# Designing a minibinder for a cyanobacterial acyltransferase

The target is an acyltransferase from Cyanophyceae, or possibly one domain of it: MFSKRRSNLDCRRVRRRTLLNLAENVYCGRNVYIGAYQPISIGQNSLIGAYSYLISGNHPFSDIAVPIRLQGYEGSPITIGSDAWLGCQVVVLPGVTIGDGAVIAAGAVVNKNVPAYEVWGGVPAKKSAIEEKFEFEDWFYFNC

The starting binder is: HKTREEKKEQLRSEMEKEGLNEDSLKKYFRNLRELREDPGGEDSEELRREVREFAEKMMKALKAFEAAN

Predicted starting complex, target first:
């Protein structure tokens, strides 16, 4: 089965590619990892910052550092909407839905659904009230 | 050694080539807020279009920045 989609080729760190659906014009920065143990979809024009991890199920490198029950053995789909902006080094855990136009600050760990057009940050990620503090440079975390 | 500040300036330059600046970033977040508060409002289709246009310009700037580095 050949599934050649038009997207950022630097997203070649994909596990179980047949479960990954990338809409048009998705940008994945350097060293993004996508572990599609359950379906992962990313909507049109969404940006995934460098070194981010999307994992919809079991992740081998986290087994030692995370209790077994927290590693998502059952797995659940991840859905990222259209026009979403995820910063660098963002972790998206199993079962999370990130709505259209949502913004996730660099370094955040998203373990809950993010409504459309909301801005979230932190570990674990929470709704941020400080939208005016985002500068273009915030996502410079590409260069970790 | 290439500093974080040097990379920030390079990215800012690429963004400015696309017409992105502090004012457009503020407008972008304002549009997100309006869509969040009234997703079915009269202006919602125009606001969504503006959000998408901003994202497309940002992505073009990012691609140019990475090609140069």

All structures and binding outcomes here come from computation, and none has been measured.

## Around the target's Y27, Y117 and F140

Is the variant with L62→Q and E66→D predicted to improve on the starting binder? Yes, an improvement. In the binder's helix 3, L62 rests against target Y27, L47 and F142, whereas Q62 keeps L47 and hydrogen-bonds to N143. The shorter D66 preserves E66's hydrogen bond to target Y27, lies against that ring and no longer sits near the negative D10. The new polar contact or the eased repulsion could be responsible. Both substitutions enter the running best.

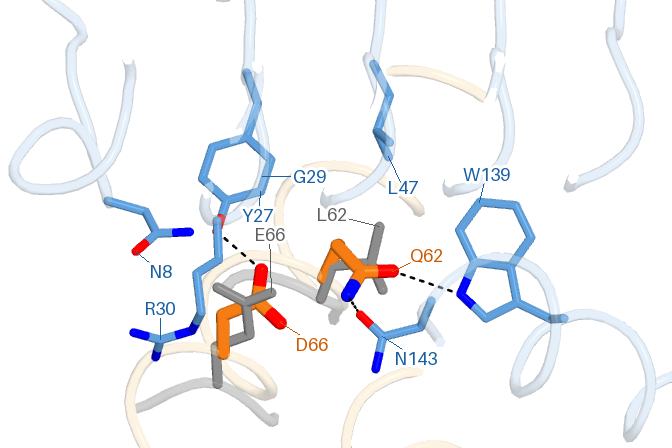
L62→Q and E66→D near target Y27, L47 and N143, with old side chains gray, new ones orange and target residues blue. These views use one predicted model apiece and draw its polar contacts as dashes; only those that persist from model to model count as bonds in the text.

Is R36→K with D66→E a predicted upgrade? No, a steep downgrade, and both are dropped. In helix 2, R36 hydrogen-bonds to the backbone of target Y117 and forms a salt bridge with E131. Lysine loses both, pairing with E118 and approaching the positive K127. E66 still hydrogen-bonds to target Y27 and reaches the backbone of R30. Arginine's broad, branched tip may be hard to replace, though the second substitution clouds the comparison.

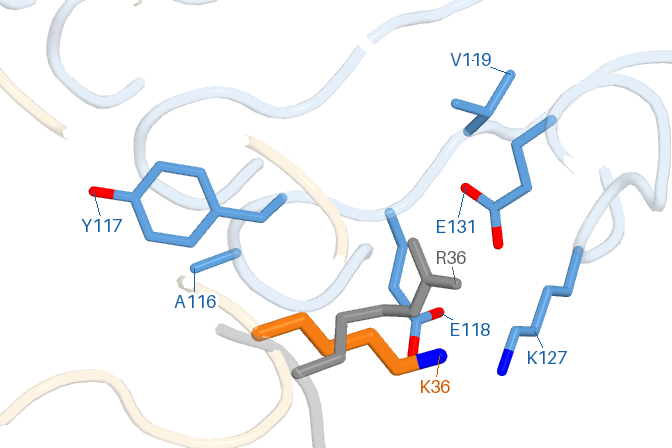
R36→K among target Y117, E118, K127 and E131.

What do R4→E and R12→Q together predict for target engagement? Probably no change, so neither is kept. These helix 1 positions touch target F140 and F136, respectively, both before and after. Their contacts seem not to require a positive charge.

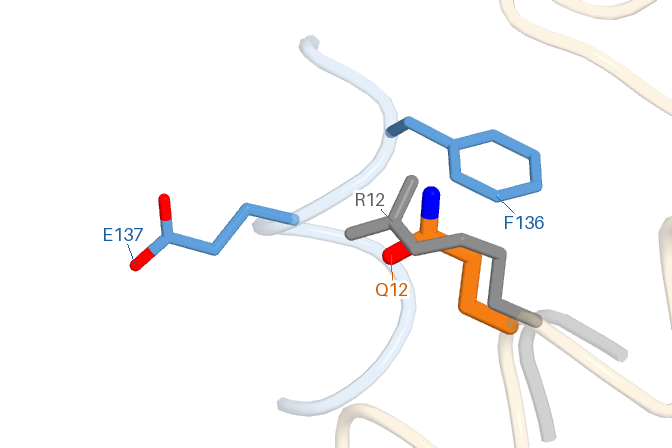
R12→Q beside target F136 and E137.

If a variant with L35→W and K63→Q were built, would it be expected to beat the running best? Probably not; it would fall far short, and it is discarded. Binder L35 leans on target Y117, while K63 lies along Y27 and hydrogen-bonds to N25. The variant has no reliably modelled placement, so its contacts are unknown. Tryptophan may be too bulky, or glutamine may miss lysine's hydrogen bond.

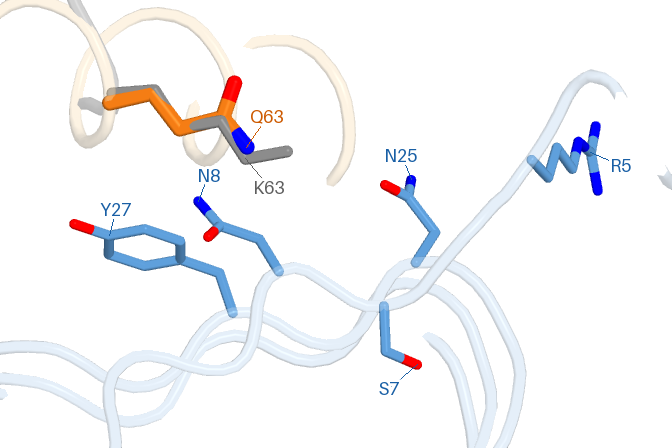
K63→Q near target N25 and Y27.

Is the E56→D variant predicted to improve on the running best? No, they are roughly equal, and E56 stays. This helix 3 glutamate only grazes target N45, and aspartate only grazes N25. Trading one loosely engaged acid for another apparently matters little.

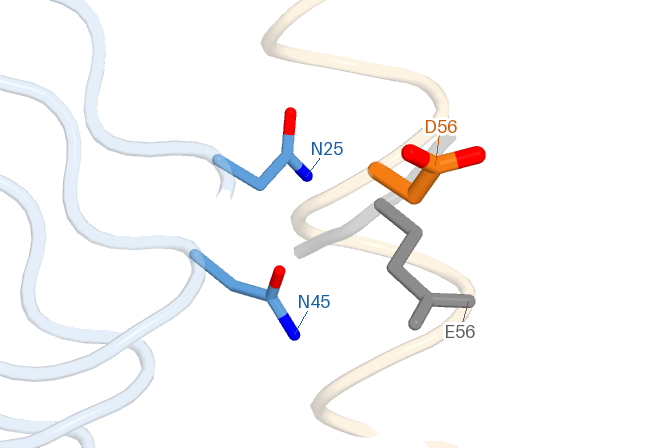
E56→D near target N25 and N45.

Does L11→V with R36→P count as a predicted upgrade? No, it is a severe downgrade and is set aside. Binder L11 meets target W139 and F140, and R36 holds Y117 and E131. No trustworthy binding geometry emerges for the variant. Valine has less reach than leucine, while proline removes arginine's polar tip and tends to disrupt helices. Both variants that replace R36 fare badly, which suggests it matters, although neither changes it alone.

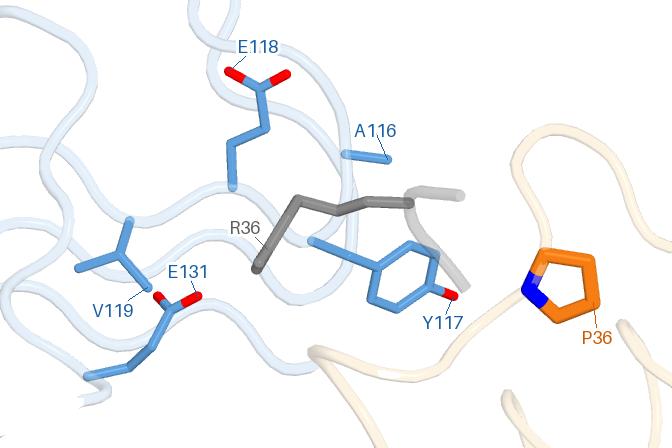
R36→P near target Y117, E118 and E131, with the variant laid onto the earlier design's pose.

## The target's F134 patch and N25 edge

What is the predicted effect of L20→Q and F29→N on engagement? Probably much weaker engagement, so the running best stands. Binder position 20, in a loop, just brushes target F136 with either side chain. F29, in helix 2, fits against target V119, E131 and F134, but the small, polar asparagine leaves V119 and scarcely reaches the others. Binder Y28 also loses target W85. Lost hydrophobic contact around position 29 is the likelier cause.

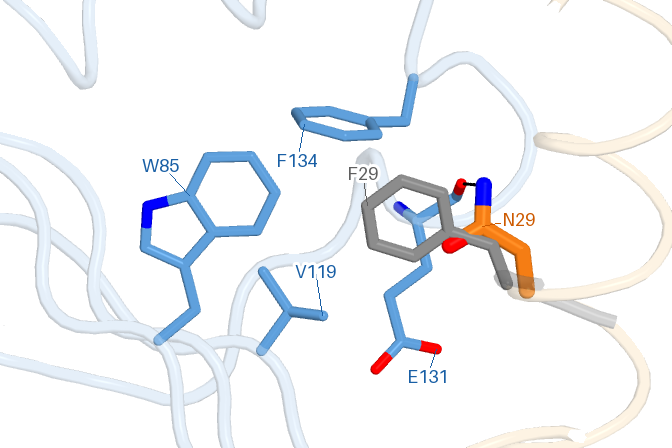
F29→N among target W85, V119, E131 and F134.

Would a K63→F variant be expected to outdo the running best? Probably not; it would fall short, and K63 stays. Phenylalanine still lies against target Y27, but its ring cannot make lysine's hydrogen bond to N25. Some helix 1 contacts also shift. This lone substitution suggests that position 63 benefits from a long side chain with a polar tip.

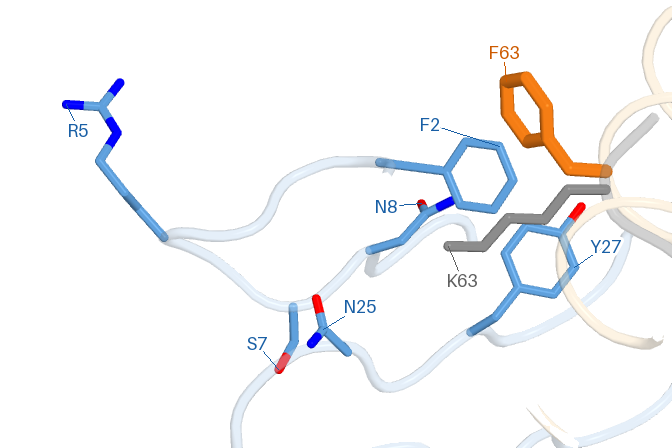
K63→F beside target N25 and Y27.

Is the variant with L25→M and E56→Q a predicted improvement on the running best? Yes, an improvement. In helix 2, L25 contacts target F134, and the longer, flexible methionine reaches W139 as well. Q56 settles against target N45, which E56 hardly reaches. Methionine adapts well to aromatic surfaces, and a neutral amide plausibly suits an asparagine neighbour. Their shares of the gain cannot be separated, and both are carried forward.

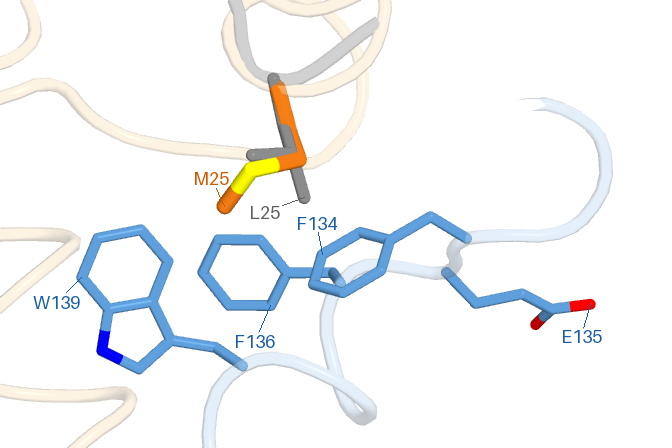
L25→M near target F134, F136 and W139.

Is M25→F with R52→L an upgrade in the predictions? No, a major downgrade, and neither is adopted. Binder M25 nestles against target F134 and W139, while R52, in helix 3, touches Q44 and forms a salt bridge with D83. The modelling cannot place this variant with confidence. A rigid ring may not fit where methionine bends, and leucine offers the acidic D83 no polar partner.

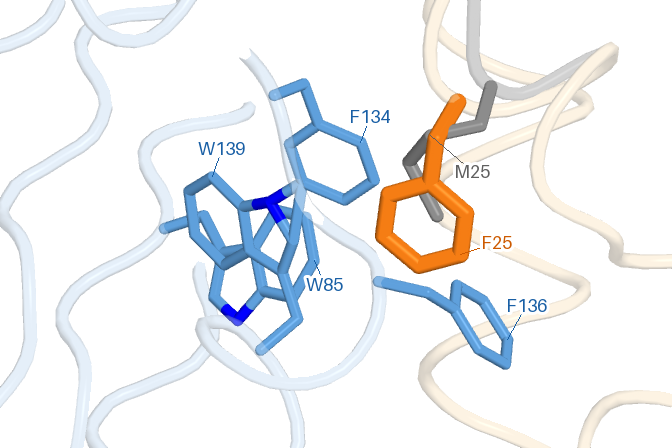
M25→F among target W85, F134, F136 and W139.

How are L32→F and L35→R predicted to affect engagement? It probably becomes far weaker, so both leucines remain. They sit one turn apart in helix 2, each against target Y117. The variant's position on the target is too uncertain to show new contacts. Extra bulk or added charge could spoil a snug hydrophobic fit, consistent with the earlier variant containing L35→W.

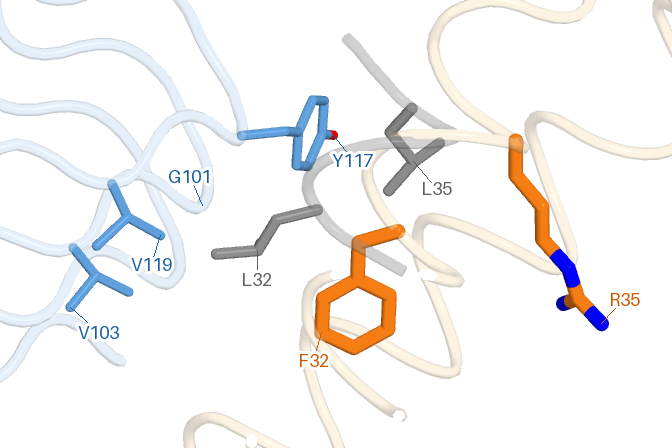
L32→F and L35→R near target V103, Y117 and V119.

If built, would a variant with L20→S and F29→I be expected to beat the running best? Probably not; it would trail badly, and it is rejected. Neither leucine nor serine at binder position 20 holds a steady target contact. I29 retains target E131 and F134 but loses V119, as asparagine does. Hydrophobicity alone therefore seems insufficient, and phenylalanine's reach may be what counts. Both variants also change L20, however, which could affect the binder's fold.

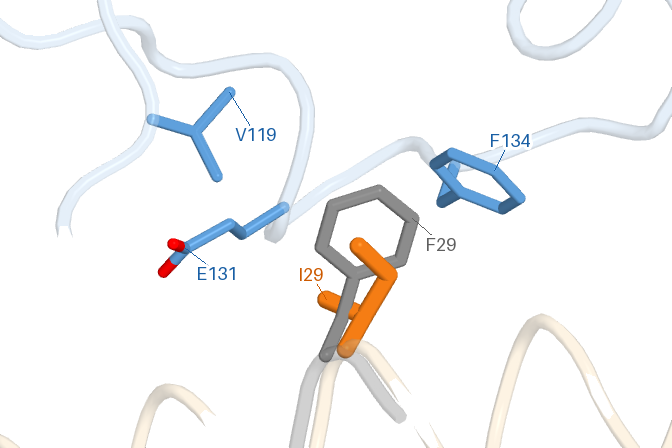
F29→I beside target V119, E131 and F134.

## The target's D83, N45 and Y117 surroundings

Does the R52→S variant improve on the running best in the predictions? No, they are about level, and R52 is retained. Serine gives up the contact with target Q44 and replaces the D83 salt bridge with a hydrogen bond. Binder R48 and V51 also come against target Y117. The salt bridge thus looks dispensable, at least when a polar partner for D83 remains, something the earlier leucine cannot provide.

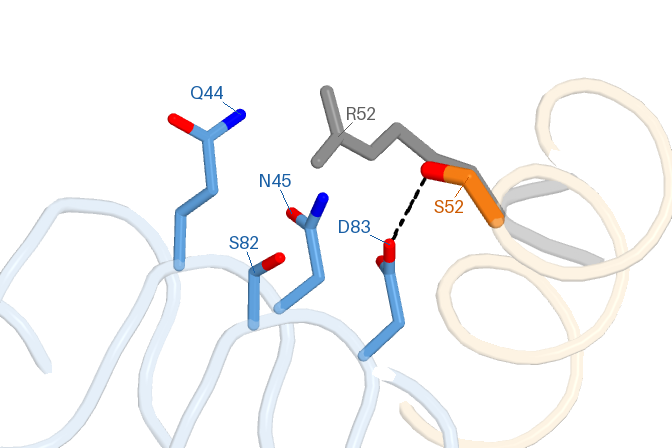
R52→S near target Q44, N45 and D83.

Is M59→I a predicted upgrade? Yes, an upgrade, and it joins the running best. In helix 3, M59 contacts target N25, V26, Y27, N45 and L47. Isoleucine exchanges V26 for S46 and keeps the rest. Elsewhere, binder R48 gains target Y117 and binder L11 loses W139. A compact, branched side chain may fit this site more snugly, though such similar contacts do not fully explain the gain.

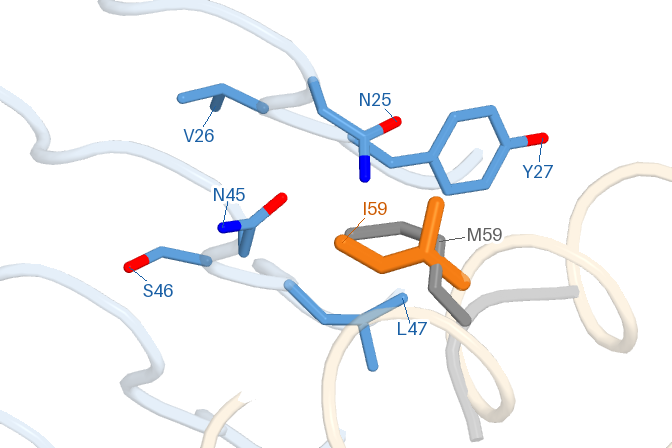
M59→I among target N25, Y27, N45, S46 and L47.

What consequence is predicted for engagement with R48→I? Probably none, so R48 stays. This helix 3 arginine lies against target Y117, whereas the shorter isoleucine only skims it. The contact appears secondary, perhaps because binder L32, L35 and R36 already surround that tyrosine.

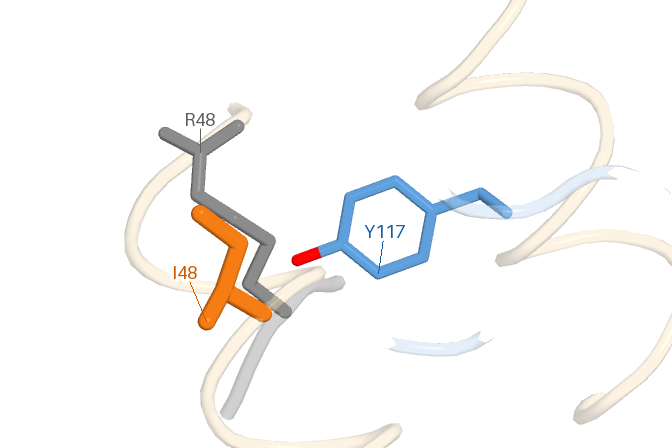
R48→I beside target Y117.

Would an R33→A variant be expected to surpass the running best? Probably not; they would be even, and R33 is kept. Although this helix 2 arginine forms salt bridges with target E131 and E132 in the starting design, it has no lasting target contact in the running best. Alanine has none either, so there seems little to lose.

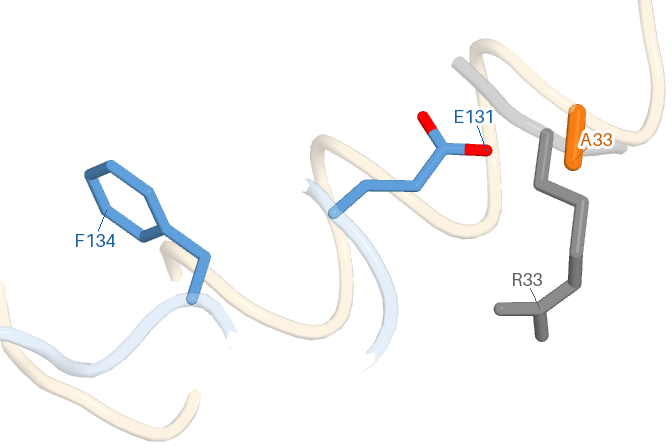
R33→A near target E131 and F134.

## The whole interface

The best design overall carries L25→M, E56→Q, M59→I, L62→Q and E66→D. It is predicted to bind far better than the starting binder, with a confidently modelled interface.

Its sequence is: HKTREEKKEQLRSEMEKEGLNEDSMKKYFRNLRELREDPGGEDSEELRREVREFAQKMIKAQKAFDAAN

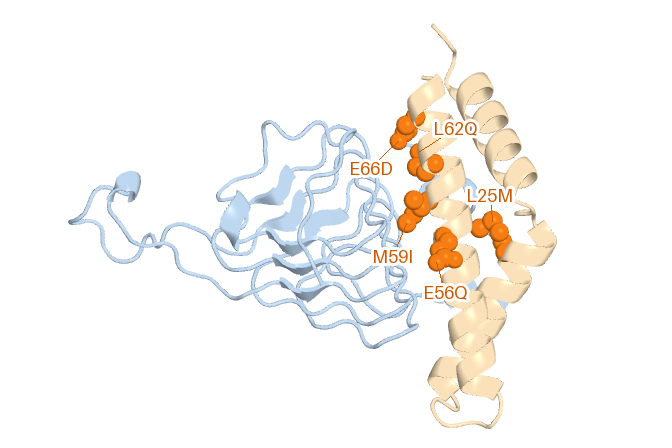
The final complex, with the target pale blue, the binder pale orange and side chains that differ from the start as orange spheres.

Some contacts shift in this final model. Binder M25 now rests on target W85, Q62 meets Y27 and L47 without its hydrogen bond to N143, and D66 adds a salt bridge to R30. Any explanation built on a single contact is therefore tentative.

On helix 2, the predictions favor hydrophobic side chains of well-matched size: flexible methionine at 25, phenylalanine at 29 reaching target V119, and leucines at 32 and 35 against Y117. They also favor arginine at 36, linking the target's Y117 backbone to E131. Much of this evidence comes from paired substitutions. Binder Y28 and M58 cover target W85, but neither is varied.

On helix 3, the predictions favor isoleucine at 59 against target Y27 and L47, and lysine at 63 to hydrogen-bond with N25. Around them, the preferred combination has glutamines at 56 and 62, aspartate at 66 beside target Y27, and a polar partner for D83 at 52. Binder positions 4, 12, 33 and 48 tolerate the replacements tried. The models caution against shrinking F29, replacing R36, adding bulk or charge beside target Y117, and putting purely hydrophobic side chains where the binder meets target N25 through position 63 or D83 through position 52.